Q: The target is the 50S ribosomal protein L7/L12 from Bacteria candidate phyla, and the binder is a 69-residue minibinder.

Target sequence: MPNKKISKTKLLTLKSELERLESTILRIKQTINEIITPEMQAEETGEQIIEGIFDGEFMVKDEKKYPIPPNYASKSKLVQGDKMKLKILADGSFIYKQIEPVERKNLVGVLEEDEKGYKVRVKDRSYRVLLASITYYNAQAGDNISIIVPENEDSKWAAVEGLV

Starting binder sequence: STEMLVPRLKLLLDWAEEKITRIEKHDHSERVKRLRRDFLAARARFKELRSRFRMIMAEINGTEPEPDQ

The predicted pose of the binder on its target:
């Protein structure tokens, strides 16, 4: 209650500080790209490739979480368990690609909201869904939602296919 | 979101460290020394903010803070 409200205020302040730091890091990236030459880069393969498993929000490799843009994940209908690739280009650009999707099935459930975000209830199970998907469809709690989950494995997360 | 920003900044800092190290093998100018100093300050600030983020999330969730990556 009061402690949770204070913690959310702290989170907003932290977000502002992180955004300011992001600006600083992007300036460092720009300076690097202005200084570095092809000769300096000739000793490397040029690209770093990281492969991991989509956990519903992030790509996970060796217990480390890698960012997946939520709009990309939502539009691409990424499903928990999908094998993903992150390519980091020489200039520091990130490129994401799904390389091995899990087998999938569709379910219909009712959208619910709790303190952790959004979930879709199907009988006695619930699945977390990305906020980006809910925002895209302008969905509200109580709406019937078509979701996509792994066919052969339980999951905590589901992709949103659309409103029903 | 804040949860996605932290790992994004980590990736950028890791990329930057590798590139700065490579630059330093070939370029010893004051510009590169300043770049290294600015990078170190940014990385230190990131570690501080990541620690605060984990503490805040633990307070919100009623759990122990997650360990650093």
């Amino acid at each position: 209650m009061p402690n949770k409200k204070i913690s959310k205020t702290k989170l907003l302040t932290l977000k502002s500080e992180l955004e300011r730091l992001e600006s600083t890091i992007l300036r460092i990236k720009q300076t690097i790209n202005e200084i570095i030459t092809p000769e300096m880069q000739a000793e490397e393969t040029g690209e770093q490739i990281i492969e991991g498993i989509f956990d519903g929000e992030f790509m996970v490799k060796d217990e480390k979480k890698y960012p997946i843009p939520p709009n990309y994940a939502s539009k691409s209908k990424l499903v928990q368990g999908d094998k993903m690739k992150l390519k980091i280009l020489a200039d520091g650009s990130f490129i994401y690609k799904q390389i091995e999707p899990v087998e999938r099935k569709n379910l219909v459930g009712v959208l619910e909201e709790d303190e952790k975000g959004y979930k879709v209830r199907v009988k006695d199970r619930s699945y977390r869904v990305l906020l980006a998907s809910i925002t895209y469809y302008n969905a509200q709690a109580g709406d019937n939602i078509s979701i996509i989950v792994p066919e052969n494995e339980d999951s905590k997360w589901a992709a949103v296919e659309g409103l029903v | 979101s804040t949860e996605m920003l932290v790992p994004r900044l980590k990736l950028l800092l890791d990329w930057a460290e590798e590139k700065i190290t490579r630059i330093e093998k070939h370029d010893h100018s004051e510009r590169v020394k300043r770049l290294r100093r600015d990078f170190l300050a940014a990385r230190a600030r990131f570690k501080e903010l990541r620690s605060r983020f984990r503490m805040i999330m633990a307070e919100i969730n009623g759990t122990e803070p997650e360990p650093d990556q």

The structures and the outcomes alike are computed, read from a model's judgement of the interface, and nothing here is measured. The first variant changes the binder's last residue, in the C-terminal loop: Gln69→Lys. What does it do?

A: Gln69→Lys is predicted to be neutral, so the parent sequence stays as it is. Gln69 only grazes target Lys64 and Lys65, and the new lysine has no steady partner on the target. A positive charge has little to gain beside two lysines, which may be why nothing improves.

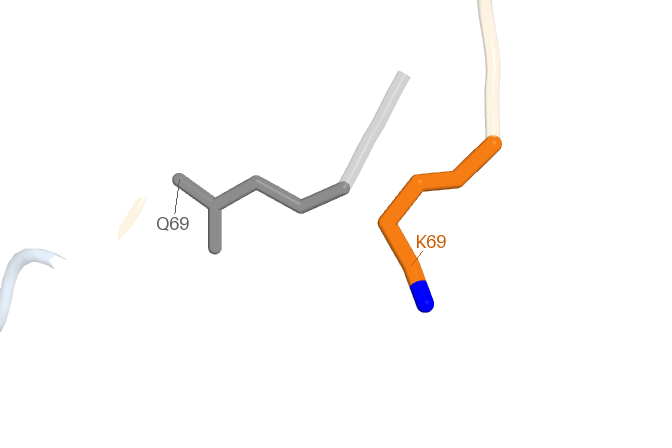
Gln69→Lys with the old side chain in gray and the new one in orange; no target residue, which would be blue, is close enough to be drawn. These views use one predicted model apiece and draw its polar contacts as dashes; the description keeps to bonds found in a majority of the models.

Q: Next is Lys19→Pro, in the binder's first helix. Lys19 packs against target Ile32 and Ile36 and pairs with Glu44. What happens when proline replaces it?

A: Lys19→Pro is expected to be a stronger binder, and it becomes the new parent sequence. The listed contacts don't readily explain this. The salt bridge to target Glu44 and the packing on Ile36 are gone, leaving Pro19 against Ile32. Elsewhere, binder Leu9 gains Leu18 and Trp15 gains Gln48 and Ile88, while Met4 loses Phe58 and Arg8 loses Pro67. Proline usually disturbs a helix, so this result is specific to its position.

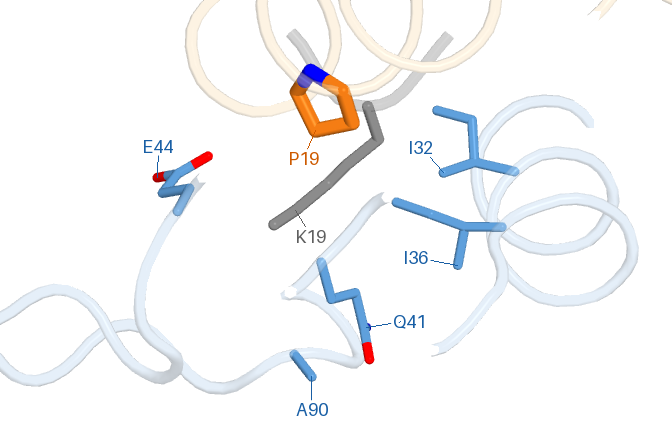
Lys19→Pro, with target residues Ile32, Ile36, Gln41, Glu44 and Ala90.

Q: With Pro19 in place, consider Leu9→Phe. Leu9 sits in helix 1 against target Leu18, Leu21, Glu22 and Ile25. Does an aromatic ring suit that site?

A: The substitution is predicted to diminish binding, and Leu9 is retained. Phe9 touches the same four target residues, so the loss isn't one of direct contact. Around it, though, binder Leu5 loses Glu19, Val6 loses Leu18 and Trp15 loses Gln48, even as Met4 and Arg8 pick up contacts. The larger ring probably fits less comfortably than leucine and shifts its neighbours.

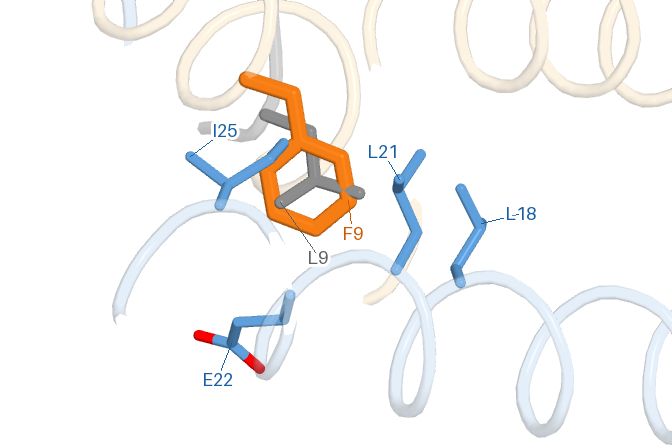
Leu9→Phe, with target residues Leu18, Leu21, Glu22 and Ile25.

Q: In helix 2, Arg52 packs on target Leu14 and forms a salt bridge with Glu17. What if it becomes histidine, Arg52→His?

A: Arg52→His is predicted to be neutral, and the parent sequence is unchanged. His52 gives up the salt bridge and makes only slight contact with Leu14. The charge pair with Glu17 therefore seems to add little to the predicted binding.

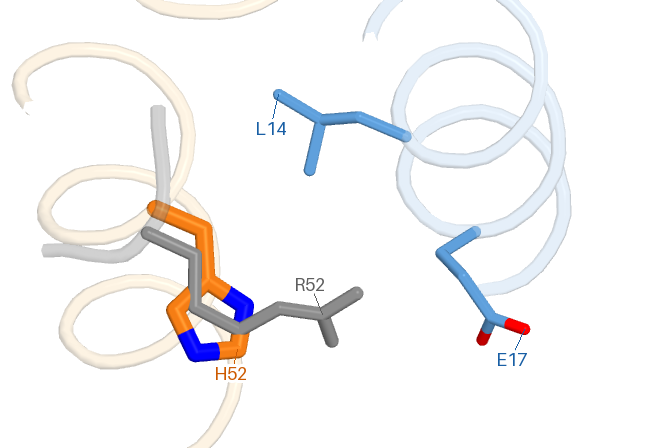
Arg52→His, with target residues Leu14 and Glu17.

Q: Back in helix 1, Arg8 forms a salt bridge with target Glu22. The next variant is Arg8→Tyr, an aromatic side chain in place of a charged one. How does it fare?

A: This one is predicted to boost binding, and Tyr8 joins Pro19 in the parent sequence. The salt bridge is lost, but Tyr8 packs on target Glu22, Pro67 and Phe94. An aromatic ring is well suited to a surface offering a proline and a phenylalanine, which likely outweighs the lost charge pair. Binder Met4 and Pro7 also gain Phe58, although Glu3 now lies near the like-charged Glu57.

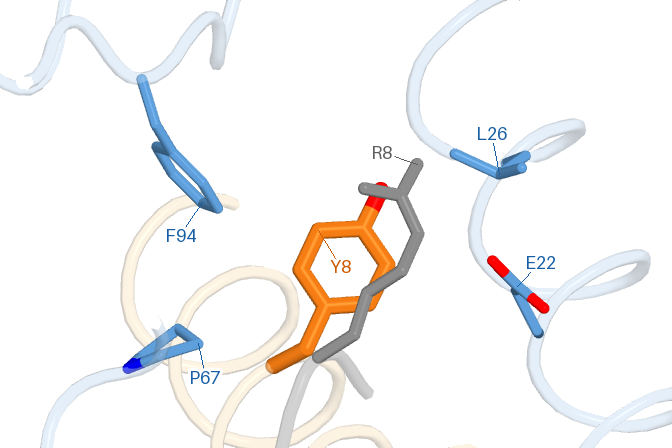
Arg8→Tyr, with target residues Glu22, Leu26, Pro67 and Phe94.

Q: Glu59, near the end of helix 2, hydrogen-bonds to target Ser7 and forms a salt bridge with Lys10. What does the shorter acid do in Glu59→Asp?

A: Little changes: the substitution is predicted to be neutral, and Glu59 stays. Asp59 keeps the negative charge but loses both polar contacts, touching Ser7 only lightly. Its shorter side chain probably falls short of Lys10, and the prediction hardly registers the loss.

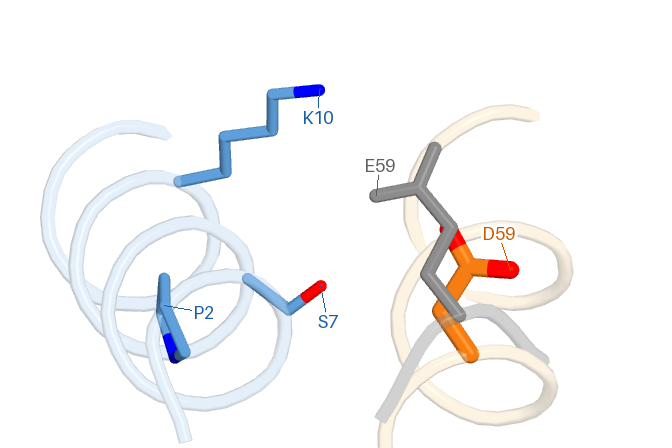
Glu59→Asp, with target residues Pro2, Ser7 and Lys10.

Q: Ala16, in helix 1, makes only light contact with target Ile32. Would filling the space with a large ring, Ala16→Phe, change the binding?

A: Ala16→Phe is expected to be a much weaker binder, and Ala16 is kept. Phe16 does pack on target Ile25, Ile28, Lys29 and Ile32. Yet binder Leu9 loses Leu21, Leu11 loses Ile88 and Trp15 loses Lys29. The ring is probably too bulky for this position, so its new contacts come at its neighbours' expense.

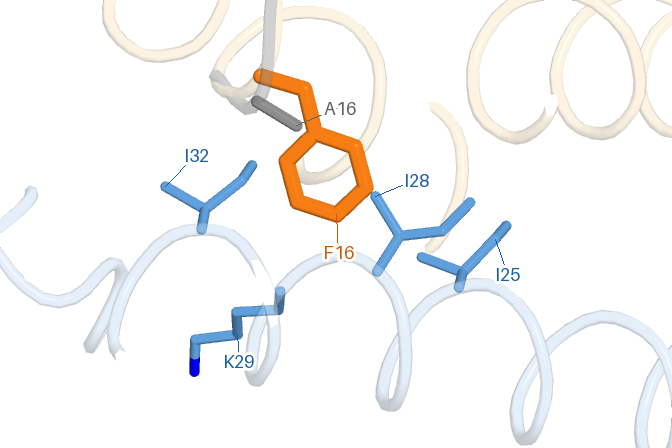
Ala16→Phe, with target residues Ile25, Ile28, Lys29 and Ile32.

Q: Arg45, in helix 2, pairs with target Glu17 and packs on Leu21. What about exchanging one positive side chain for another, Arg45→Lys?

A: Arg45→Lys is predicted to be neutral, leaving the parent sequence as it was. Lys45 retains both the salt bridge to Glu17 and the packing on Leu21. With charge and contacts preserved, an even result is unsurprising.

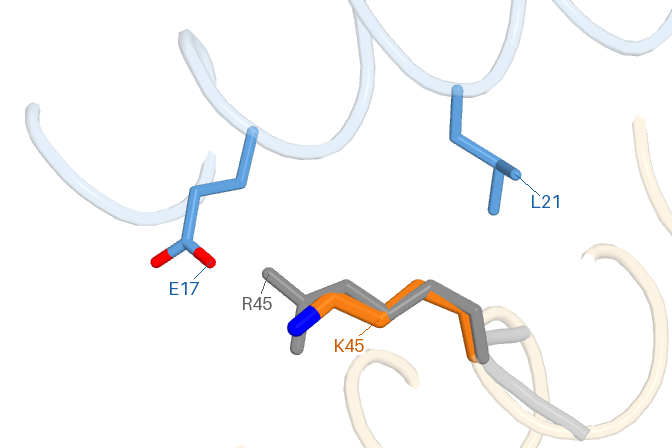
Arg45→Lys, with target residues Glu17 and Leu21.

Q: And at the same position, Arg45→His?

A: Again no real change is predicted, and Arg45 remains. His45 still packs on target Leu21 but no longer pairs with Glu17. Since the lysine and histidine variants come out alike, that salt bridge appears dispensable in the model.

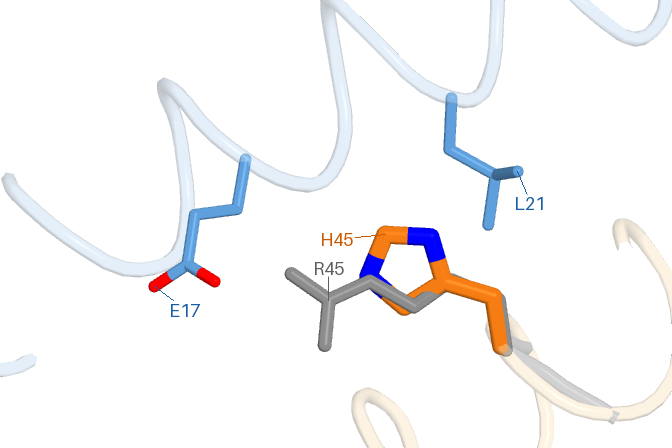
Arg45→His, with target residues Glu17 and Leu21.

Q: Position 9 comes up again. In the current parent sequence, Leu9 packs on target Leu21, Glu22 and Ile25. What does Leu9→Pro do?

A: Leu9→Pro is predicted to be strongly deleterious, so Leu9 stays. Pro9 only skims Glu22 and Ile25 and loses Leu21, while binder Met4 lets go of Phe58 and Pro67. The smaller side chain fills less of the greasy site, and proline may also disturb the helix here.

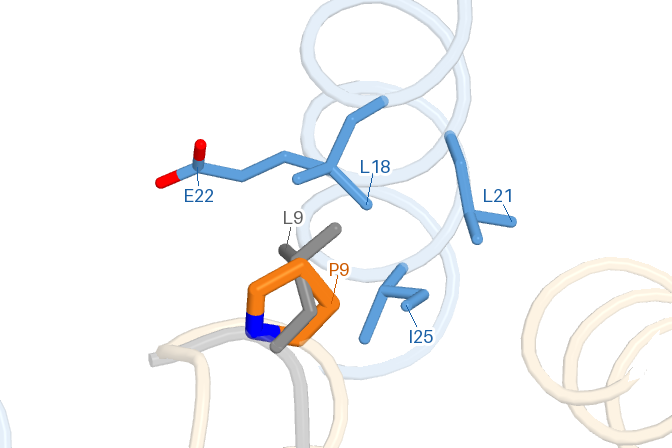
Leu9→Pro, with target residues Leu18, Leu21, Glu22 and Ile25.

Q: Arg31, at the start of helix 2, forms a salt bridge with target Glu34 and packs on Ile35. How does Arg31→Lys compare?

A: It is predicted to be neutral, and the parent sequence keeps Arg31. Lys31 still packs on Ile35 but drops the salt bridge to Glu34. The pairing seems to matter little to the predicted outcome.

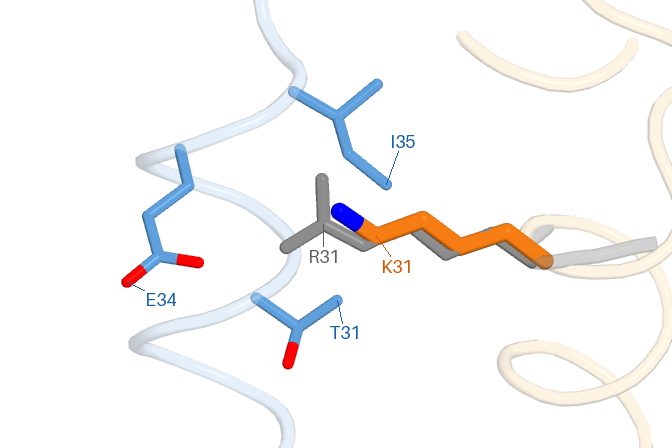
Arg31→Lys, with target residues Thr31, Glu34 and Ile35.

Q: Arg22 lies further along helix 1. Its side chain hydrogen-bonds to the backbone of target Met40 and packs on Glu43 and Glu44. Can lysine stand in, as Arg22→Lys?

A: Arg22→Lys is expected to be a weaker binder, and Arg22 is retained. Lys22 keeps the positive charge but loses the hydrogen bond to Met40 and only brushes the residues around it, including Glu43 and Glu44. Binder His26 also loses its hydrogen bond and packing with Glu43. Charge alone is apparently not enough here; arginine's larger, more hydrogen-bonding side chain probably matters.

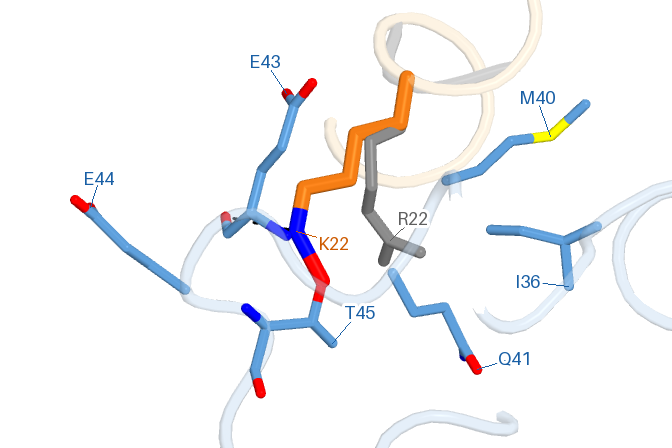
Arg22→Lys, with target residues Ile36, Met40, Gln41, Glu43, Glu44 and Thr45.

Q: Returning to position 52, what does a small, uncharged polar residue do in Arg52→Asn?

A: Arg52→Asn is predicted to be neutral, so Arg52 stays. Asn52 loses the salt bridge to target Glu17 and has only faint contact with Leu14, much as histidine did. The position looks tolerant.

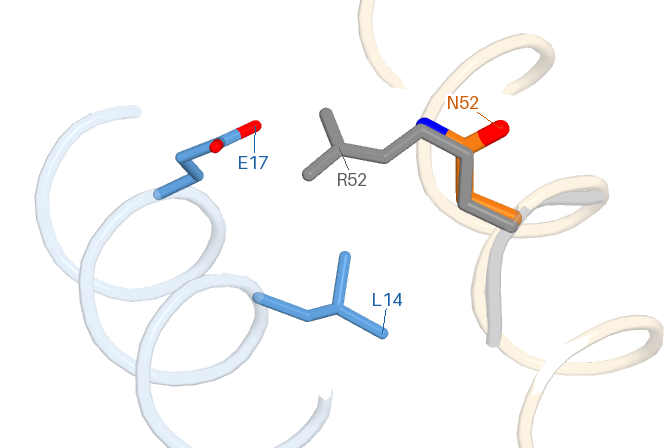
Arg52→Asn, with target residues Leu14 and Glu17.

Q: Does a large aromatic side chain behave differently there, in Arg52→Tyr?

A: No, this substitution too is predicted to be neutral, and the parent sequence stands. Tyr52 packs on target Leu14 without pairing with Glu17. Neither restoring that packing nor removing the charge shifts the prediction noticeably.

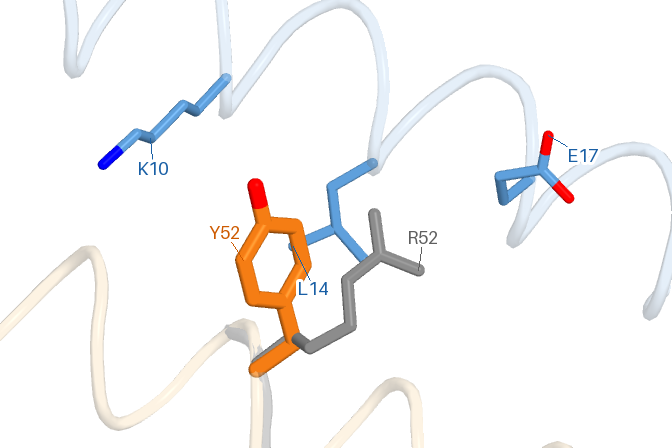
Arg52→Tyr, with target residues Lys10, Leu14 and Glu17.

Q: Leu5, near the start of helix 1, packs on target Leu18, Glu19 and Glu22. What if it is trimmed to valine, Leu5→Val?

A: Leu5→Val is predicted to be neutral, and Leu5 remains. The shorter Val5 makes only weak contact with Leu18 and leaves the two glutamates. This edge of the interface apparently tolerates a smaller hydrophobic residue.

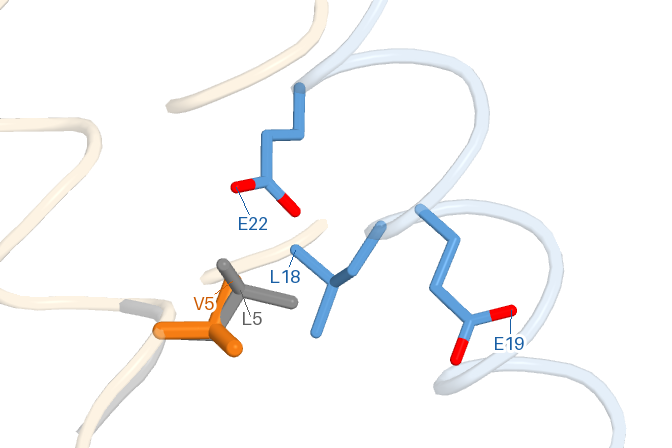
Leu5→Val, with target residues Leu18, Glu19 and Glu22.

Q: Pro7, beside Tyr8 in helix 1, packs on target Phe58 and Pro67. What follows from Pro7→Ala?

A: Pro7→Ala is predicted to be beneficial, and Ala7 enters the parent sequence with Tyr8 and Pro19. Ala7 keeps Pro67 but loses Phe58. Binder Glu3, however, now packs on Phe58 and forms a salt bridge with Lys65, instead of lying near the like-charged Glu57. Leu9 also gains Leu18. Swapping a repulsive neighbour for an attractive one plausibly helps.

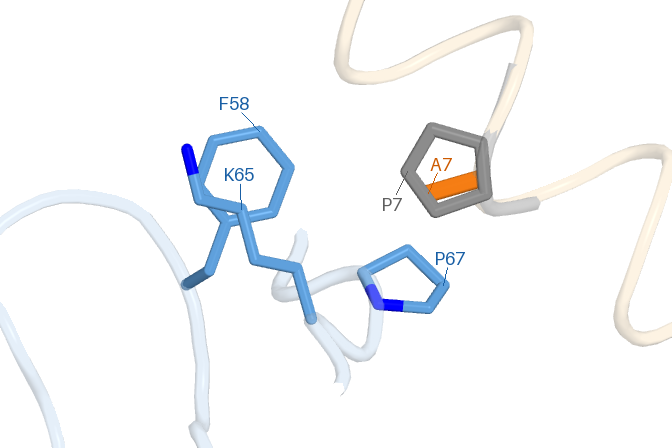
Pro7→Ala, with target residues Phe58, Lys65 and Pro67.

Q: Leu13, in helix 1, packs on target Ile25. What does a polar side chain do there, in Leu13→Gln?

A: Leu13→Gln is predicted to be neutral, and Leu13 is kept. Gln13 still packs on Ile25, and binder Asp14 gains a salt bridge with target Lys64. Neither the added polarity nor the new charge pair moves the prediction appreciably.

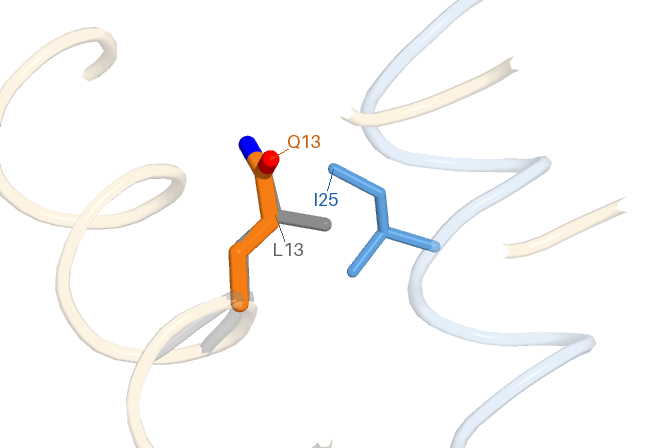
Leu13→Gln, with target residue Ile25.

Q: And a branched hydrophobic residue, Leu13→Ile?

A: The prediction is neutral once more, with the parent sequence unchanged. Ile13 keeps the packing on target Ile25, so there is little difference in contact to separate the two.

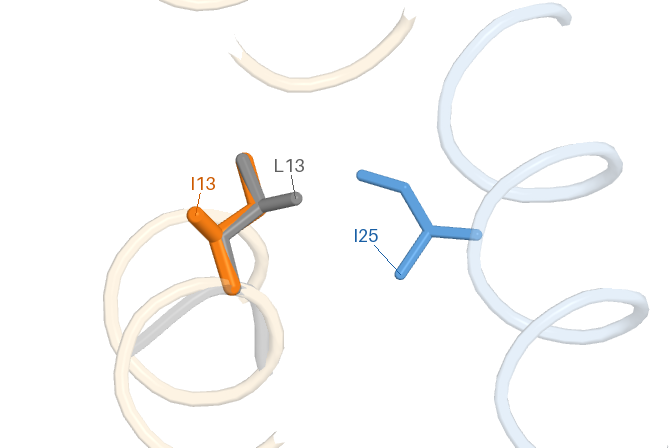
Leu13→Ile, with target residue Ile25.

Q: Which design is best overall, and how does it compare with the starting one?

A: The best is the parent sequence carrying Pro7→Ala, Arg8→Tyr and Lys19→Pro. It is predicted to be a far stronger binder than the starting design.

Final binder sequence: STEMLVAYLKLLLDWAEEPITRIEKHDHSERVKRLRRDFLAARARFKELRSRFRMIMAEINGTEPEPDQ

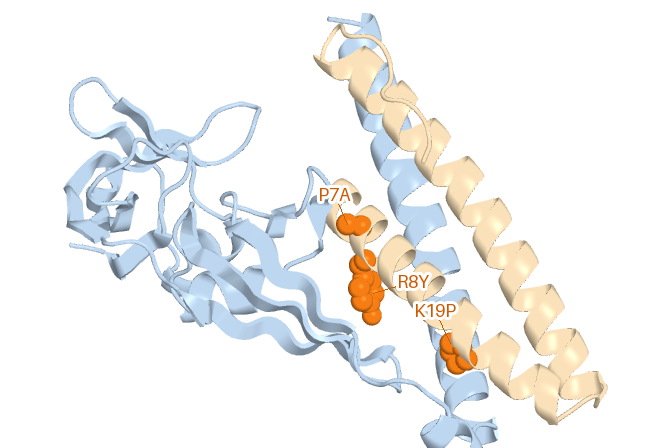
The whole final complex, with the target in pale blue, the binder in pale orange and the side chains that differ from the start as orange spheres.

Q: What, then, does this target want from a binder?

A: The predictions favor a helix that lays hydrophobic side chains along the target's own greasy surface. Position 9 is the clearest case: leucine suits target Leu21 and Ile25, phenylalanine is predicted to be worse and proline much worse. Position 8 favors tyrosine, against Pro67 and Phe94, over arginine. Position 16 should stay small, since phenylalanine there appears to crowd its neighbours.

Charge matters selectively. Arg22 is worth keeping for its contacts around Met40, Glu43 and Glu44, which lysine doesn't reproduce. By contrast, losing the salt bridges made by Arg31, Arg45, Arg52 or Glu59 is predicted to cost little, so those positions leave room for change, as do 5, 13 and 69 for the substitutions tried. Near the start of helix 1, alanine at position 7 is favored, perhaps because Glu3 can then reach Lys65.

Proline needs caution: it is favored at position 19, for reasons the contacts leave unclear, yet strongly disfavored at position 9. Above all, avoid judging a substitution only by the contacts it adds, because Ala16→Phe gains several and is still predicted to bind far less well.